Nanobody variants against a Flavobacteriaceae endonuclease

Target endonuclease: MTQSKSSSFIIYKAENTQNGFVYVGATKKSIDDRKKDHLKKSKKGKSYAFQNAIATYGAEVFRWEQIDTAVSTNELAKKEKEYILEYNSKEQGYNSDSGGGIQKTVYQYDMLTGVLVNKYSNLTLAGALVDLNKQDLSSVCLSVNKVCKGFYWTYGCYDKFPLAKDKRRKKVAQYTLEGKLIKEFNSVAEASKYSGCNKTSIAKVCREERKTCGGCFWEYL

Starting nanobody (VHH): QVQLQESGGGLVQAGGSLRLSCAASGSISSIEYMGWYRQAPGKEREFVAAITSSGSTVYADSVKGRFTISRDNAKNTVYLQMNSLKPEDTAVYYCAVARGVYSNLPYWGQGTQVTVSS

A model of the two together, with the target as the first chain:
């Protein structure tokens, strides 16, 4: 098996020959070893888009090809982004993100002013501030709201974080009068069904037009 | 809902110290974020310091080393110890809190005046 033996990364694509969709990946292993890893994960039930595609179409429909190398994580991040864009593998393919995320700078913005407060070279350093592990903080950075513990967290660099929010977001949270979280709901309608309170009353509490509904406080998420 | 009451502002000479307090009442058992902001006349409100429910702190560069934020979770009170005060620290200081880890809906206090004379 011909492959790079250095401590460099191999960048590869796996193309579904039935539809042309591509997965772009990287490994320090051989492509054959990495292929085996993907095949093992695909047999463990639903996971990421590529593993699901392997389970659905069968492994034999994918053509695997080394397309480049990288000698550093910075070079890998740049090339991965370039190839994911080139093959459109996020939008019409099996990549879940735009790539390049190994050493992403994490930006922390004040929630109320949108002013940049700190930046961190990686998720581990950023997470220490809010007592979150890197996986949880990464989820915040990728979420719609990007809010955690009074800050906006993102990989995007802005002069000032955009504070405008679409209030038609329907998720709500229910709290006791002592302020303890009871339950979160995907919509006011779901909250209404659970609590027995009408939707208008819950919405009024969320908008601070009313203090309580059903003996509870309510907030939009 | 949460109500906030600031205290401890006043007039102080440059180089002096003040301690601000902000007591939260109402629906307070899930307060994750407590912070201090300030607004000088004719300027935008700016971030000063924040503290999470676990005690992690963040400071604006202009106050690092001079100001210390702390909280007493039993009293649901946040404090701002301001040392080595300068005339440019003159502002109305506001406390703000957010309930829930992921909430972006803040509650604001009424503000307390801090005036630092030269």
């Amino acid at each position: 098996m011909t492959q790079s033996k250095s401590s460099s990364f191999i960048i590869y694509k796996a193309e579904n020959t039935q539809n042309g969709f591509v997965y772009v990946g990287a490994t320090k292993k051989s492509i054959d070893d990495r292929k085996k890893d993907h095949l093992k994960k695909s047999k463990k039930g639903k996971s990421y888009a590529f593993q699901n595609a392997i389970a659905t179409y069968g492994a034999e429909v994918f053509r695997w090809e080394q397309i480049d190398t990288a000698v550093s994580t910075n070079e890998l991040a740049k090339k991965e982004k370039e190839y994911i864009l080139e093959y459109n593998s996020k939008e019409q393919g099996y990549n879940s993100d735009s790539g390049g995320g190994i050493q992403k700078t994490v930006y922390q913005y004040d929630m109320l002013t949108g002013v940049l407060v700190n930046k961190y070279s990686n998720l581990t350093l950023a997470g220490a501030l809010v007592d979150l592990n890197k996986q949880d903080l990464s989820s915040v950075c990728l979420s719609v709201n990007k809010v955690c513990k009074g800050f906006y967290w993102t990989y995007g660099c802005y002069d000032k974080f955009p504070l405008a929010k679409d209030k038609r977001r329907k998720k709500v949270a229910q709290y006791t009068l002592e302020g303890k979280l009871i339950k979160e709901f995907n919509s006011v309608a779901e909250a209404s069904k659970y609590s027995g309170c009408n939707k208008t009353s819950i919405a009024k509490v969320c908008r601070e037009e009313r203090k309580t509904c059903g003996g509870c406080f309510w907030e939009y998420l | 809902q949460v109500q906030l009451q600031e205290s401890g502002g006043g007039l102080v000479q440059a180089g002096g110290s003040l301690r601000l307090s902000c007591a939260a009442s109402g629906s307070i058992s899930s307060i994750e974020y407590m912070g201090w902001y300030r607004q000088a006349p004719g300027k935008e409100r700016e971030f000063v310091a924040a503290i999470t429910s676990s005690g992690s702190t963040v400071y604006a560069d202009s106050v690092k080393g001079r100001f210390t934020i702390s909280r007493d979770n039993a009293k649901n009170t946040v404090y701002l110890q301001m040392n080595s005060l300068k005339p440019e620290d003159t502002a109305v200081y506001y406390c703000a809190v957010a309930r829930g880890v992921y909430s972006n809906l803040p509650y604001w206090g009424q503000g307390t005046q801090v005036t630092v004379s030269s």

The site on the target combines strand residues (Gln108, Asp110, Val117, Tyr120, Phe151), helical Leu129 and Val130, and loops that include Met111 to Thr113 and Val147 to Gly150. Numbering is sequential along each chain, and every swap is in the binder. All structures, and all gains, losses and ties, are computed estimates rather than measurements.

1. Pro106Ala, in CDR3, is predicted to strengthen binding to the target. The starting nanobody has no reliable placement, whereas this variant settles with Ala106 against target Leu112. Removing the proline ring may free the loop to fit there. This becomes the running best.

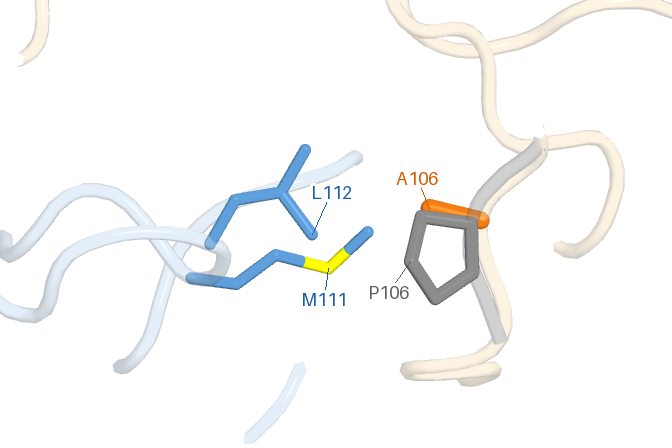
Pro106Ala beside target Met111 and Leu112, with the old side chain gray, the new one orange and target residues blue. Here and below, any dashes link polar atoms that lie close in one sampled model; the text goes by what most predictions agree on, which may be fewer bonds.

2. In the Glu32Asp/Tyr33Ile/Val101Leu/Leu105Arg variant, predicted recognition of the target is far poorer, and no dependable pose remains. In the running best, CDR1 Tyr33 hydrogen-bonds to target Asp110 and lies against Gly150 and Phe151, while CDR3 Val101 pairs backbone to backbone with target Lys149. Isoleucine cannot make the Asp110 bond, a plausible cost, though this variant does not isolate it.

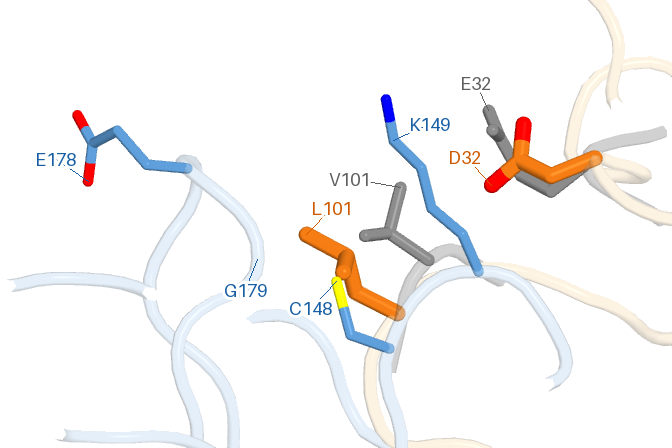
Val101Leu and Glu32Asp, overlaid on the earlier pose, with target Cys148 and Lys149.

3. The binder bearing Ala96Val/Ser103Asn/Leu105Val/Tyr107Ile is expected to stick far worse than the running best. Its placement becomes uncertain, although these CDR3 positions had little contact: Ala96 grazes target Leu112, Ser103 grazes target Met111 and Val147, and the others have no lasting partner. The contacts do not explain the drop.

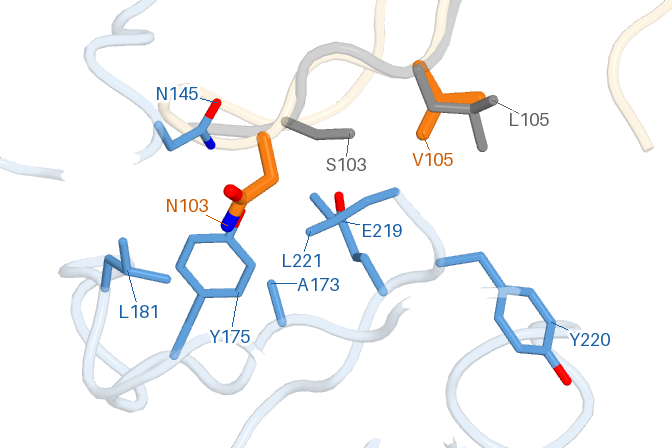
Ser103Asn and Leu105Val, overlaid on the earlier pose, with target residues including Asn145, Tyr175 and Tyr220.

4. Following Ala50Leu, in CDR2, the nanobody is computed to bind much more weakly. Ala50 only brushes target Phe151, and with leucine the binder finds no settled position. There may be too little room here for a larger, branched side chain.

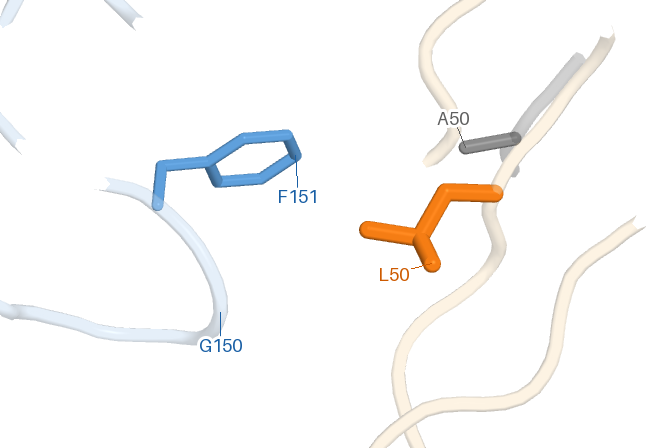
Ala50Leu with target Gly150 and Phe151.

5. In silico, Ser27Asn/Tyr33Trp/Thr52Glu/Ser54Tyr should sharply lower affinity. The swaps remove the Tyr33 hydroxyl that suits target Asp110, put a charge where Thr52 rests on target Phe151, and add bulk where Ser54 skims target Leu129 and Asp131. Binder Ser27 has no stable contact. Any of these changes could contribute to the loss of a defined pose.

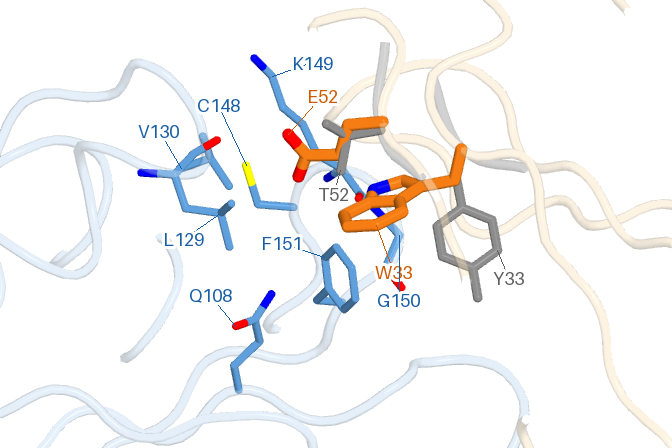
Tyr33Trp and Thr52Glu, overlaid on the earlier pose, with target Leu129, Val130, Lys149 and Phe151.

6. Ser27Pro/Tyr33Leu/Tyr102Gln/Ser103Thr is predicted to weaken binding greatly, leaving no trustworthy pose. Leucine cannot replace the bond from Tyr33 to target Asp110, and glutamine removes the Tyr102 ring where CDR3 meets target Val140 and Cys148. The shares of the individual swaps cannot be separated.

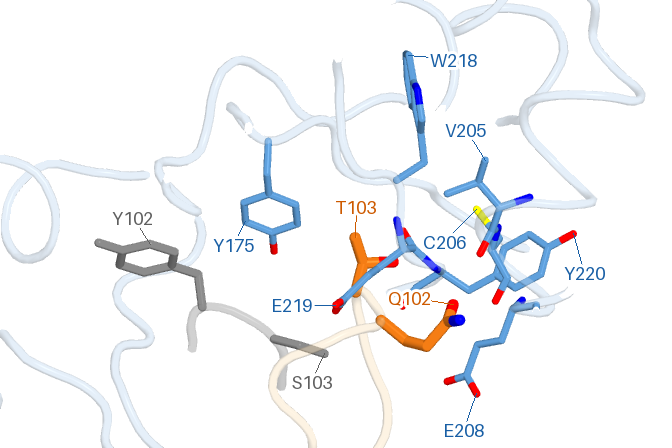
Tyr102Gln and Ser103Thr, overlaid on the earlier pose, with target residues including Tyr175, Trp218 and Tyr220.

7. In the Tyr102Phe variant, modelled recognition is about the same. Phenylalanine keeps both the packing against target Val140 and Cys148 and the backbone hydrogen bond to target Asn145, so the hydroxyl appears dispensable. The swap is not carried forward.

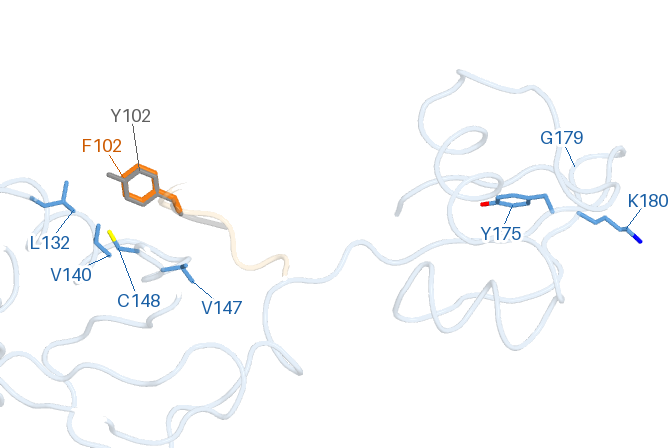
Tyr102Phe with target Val140, Val147 and Cys148.

8. The binder bearing Ala106Trp is expected to stick far worse than the running best. Alanine fits against target Leu112, while tryptophan, like the original proline, gives no reliable docking. The position seems to need a small residue that leaves the backbone unconstrained.

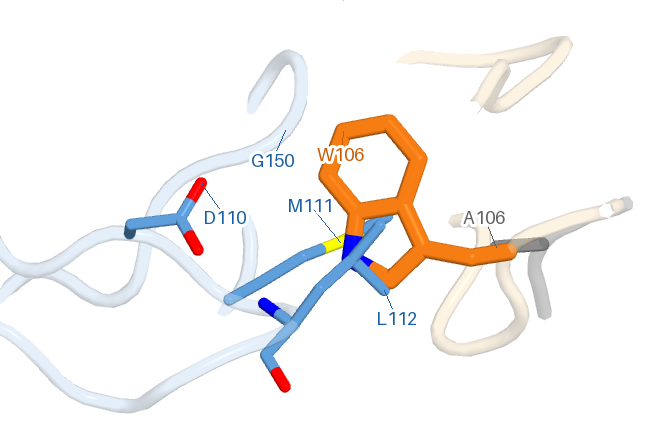
Ala106Trp, overlaid on the earlier pose, with target Asp110, Met111 and Leu112.

9. Following Glu32Asp/Thr52Ser/Val101Leu/Asn104Ser, computed binding is weaker, and the pose is uncertain. The swaps are conservative, but they trim Thr52 against target Phe151 and alter Glu32 and Val101 beside target Lys149. Asn104 had only light contacts, including target Met111 and Tyr152. Small losses of fit may add up.

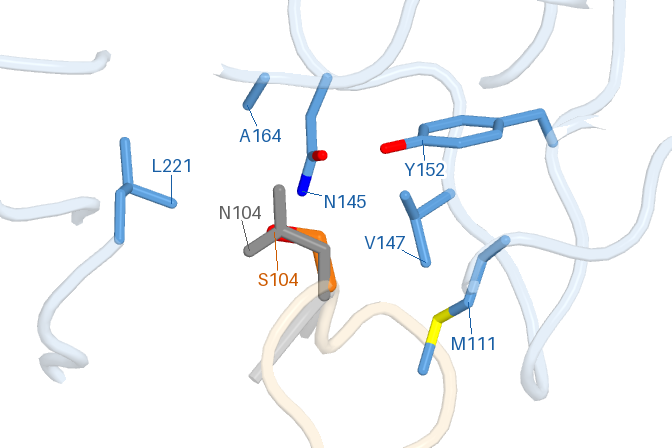
Asn104Ser, overlaid on the earlier pose, with target Met111, Asn145, Val147 and Tyr152.

10. In silico, Tyr33Gly/Ser54Tyr/Ser56Arg/Asn104Ser should lower affinity substantially. No convincing complex forms. Glycine deletes the side chain that reaches target Asp110 and Phe151, and arginine brings bulk and charge where Ser56 lies against target Leu129. Both are plausible causes, but neither is tested alone.

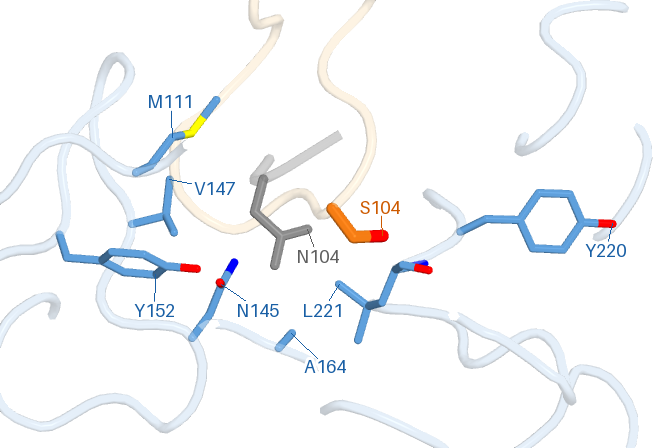
Asn104Ser, overlaid on the earlier pose, with target Met111, Val147, Tyr152 and Ala164.

11. Val58Trp, in CDR2, is predicted to strengthen binding greatly. Valine contacts target Val117 and Phe151. Tryptophan keeps these, extends to target Gln108 and Leu129, and hydrogen-bonds to Gln108 and Tyr120. Its broad ring and polar NH probably suit this hydrophobic patch with a polar rim. Elsewhere, binder Glu32 gains a salt bridge to target Lys149, and binder Ser54 a hydrogen bond to target Asp131. The running best now carries Val58Trp/Pro106Ala.

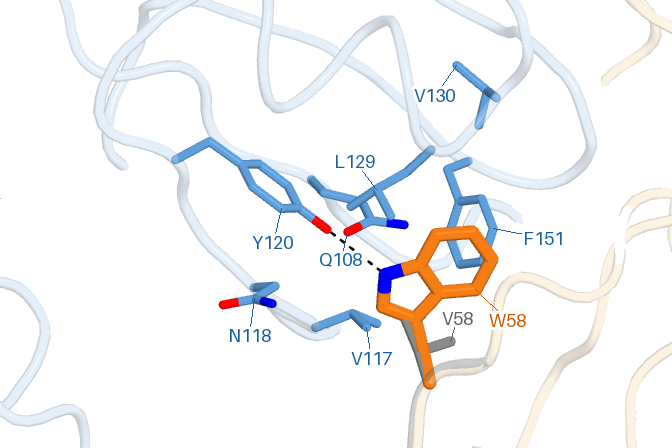
Val58Trp with target Gln108, Val117, Tyr120, Leu129 and Phe151.

12. In the Tyr102Trp variant, predicted recognition is essentially unchanged. Tryptophan still meets target Cys148 but loses the backbone bond to target Asn145, while binder Asn104 gains a hydrogen bond to target Tyr152. These changes may offset each other. The running best keeps Tyr102.

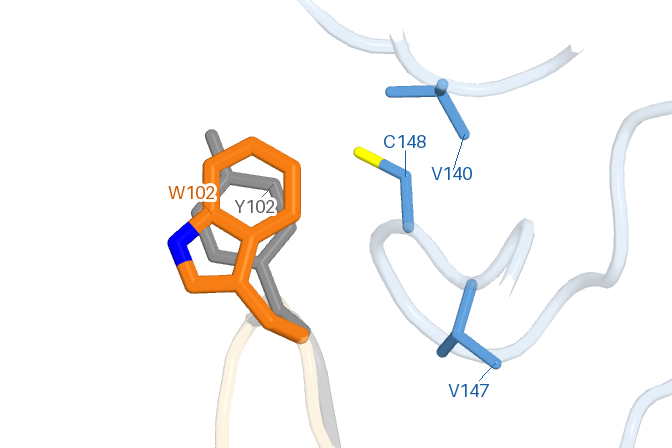
Tyr102Trp with target Val140, Val147 and Cys148.

13. The binder bearing Ser56Gly/Ser103Asp/Asn104Arg/Leu105Glu is expected to stick worse than the running best. Gly56 loses the hydrogen bond from serine to the backbone of target Leu129 and now only grazes that residue. The bonds from binder Ser54 to target Asp131 and binder Tyr102 to target Asn145 also go. Asp103 and Glu105 stay marginal. New packing, by Arg104 on target Asn145 and Val147 and by Ala50 on target Phe151, apparently fails to compensate.

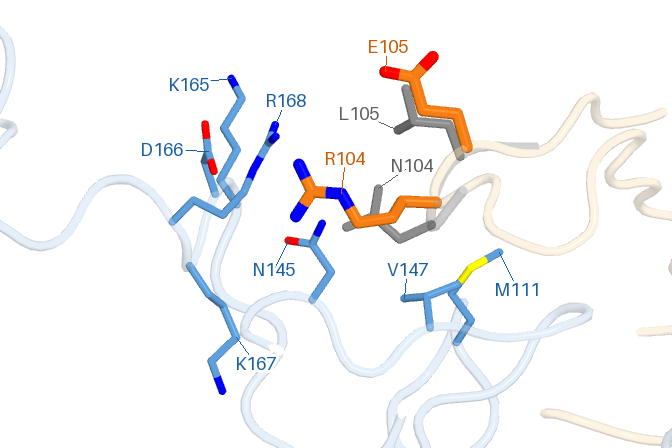
Asn104Arg and Leu105Glu with target Met111, Asn145 and Val147.

14. Following Ser54His/Ala98Pro/Asn104Ala/Leu105Trp, modelled binding is much weaker, with no well-defined pose. Histidine replaces the serine that bonds to target Asp131. The CDR3 residues had only glancing contacts, each including target Met111, though proline or tryptophan could distort the loop. No single swap can be blamed.

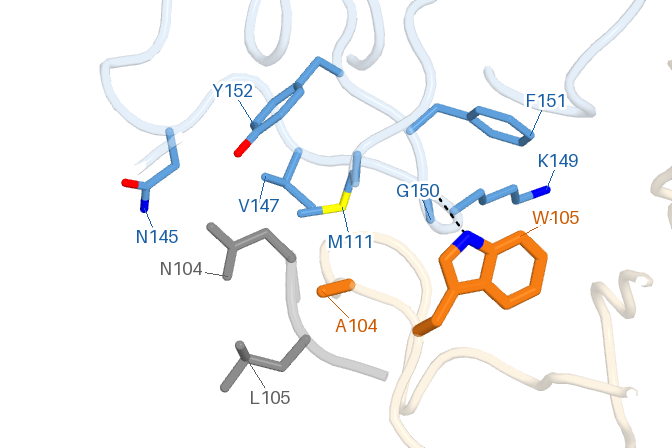
Asn104Ala and Leu105Trp with target Met111, Asn145, Val147 and Tyr152.

15. In silico, Thr52Ile/Val101Ser/Tyr102Lys/Leu105Arg should raise affinity. Thr52 only brushes target Leu129 in the running best, whereas Ile52 nestles against target Val130 and Lys149. Ser101 keeps the backbone pairing with target Lys149. Lys102 gives up target Asn145 and Cys148 for a light touch on Val147, Arg105 has no persistent partner, and binder Ser56 and Trp58 stop packing against target Leu129. Added hydrophobic contact from Ile52 may outweigh these losses, but its effect is not isolated. All four swaps enter the running best.

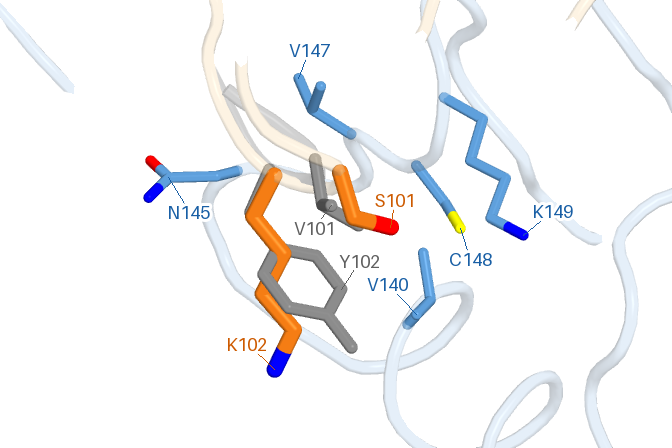
Tyr102Lys and Val101Ser with target Asn145, Val147, Cys148 and Lys149.

16. Tyr33Ile is predicted to weaken binding greatly. Isoleucine retains the contacts with target Lys149, Gly150 and Phe151 but loses the hydrogen bond to Asp110. This single swap suggests that a hydroxyl delivered to that carboxylate matters, in keeping with the large drops in the earlier variants that replace Tyr33.

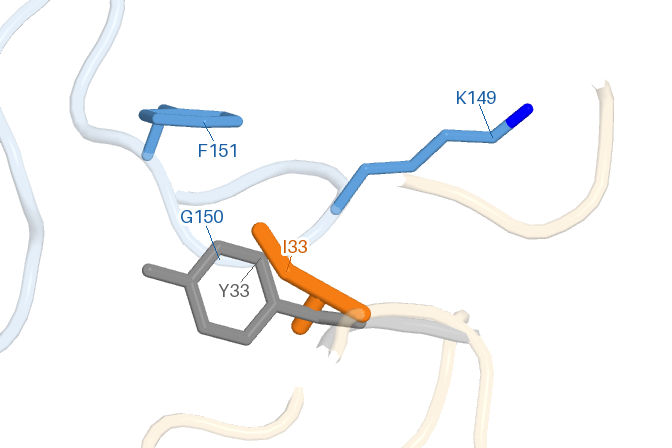
Tyr33Ile with target Lys149, Gly150 and Phe151.

The overall best is variant 15, which carries Thr52Ile/Val58Trp/Val101Ser/Tyr102Lys/Leu105Arg/Pro106Ala. Its interface is confidently modelled, and it is predicted to bind far better than the start.

Final nanobody: QVQLQESGGGLVQAGGSLRLSCAASGSISSIEYMGWYRQAPGKEREFVAAIISSGSTWYADSVKGRFTISRDNAKNTVYLQMNSLKPEDTAVYYCAVARGSKSNRAYWGQGTQVTVSS

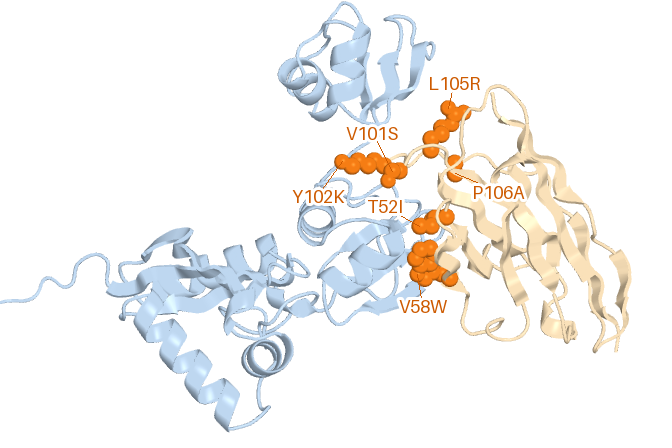
The whole final complex, with the target pale blue, the binder pale orange and side chains that differ from the start as orange spheres.

The predictions favor a binder with Tyr33 bonding to target Asp110, Trp58 covering target Val117 and Phe151 while bonding to Gln108 and Tyr120, and a small Ala106 against target Leu112. Single swaps support each of these. With less direct evidence, they favor hydrophobic Ile52 against target Val130, small polar Ser54 and Ser56 bonding to target Asp131 and the Leu129 backbone, and a binder backbone at position 101 paired with target Lys149.

The framework also contributes, though it is never varied: Tyr37 bonds to target Asp110, Glu44 forms a salt bridge with target Lys160, Phe47 lies on target Asp110 and Val117, and Trp108 on target Leu112. Binder position 102 is more permissive, accepting other aromatics and, alongside other swaps, lysine. The predictions argue against replacing binder Tyr33, enlarging Ala50 to leucine, or placing proline or tryptophan at 106.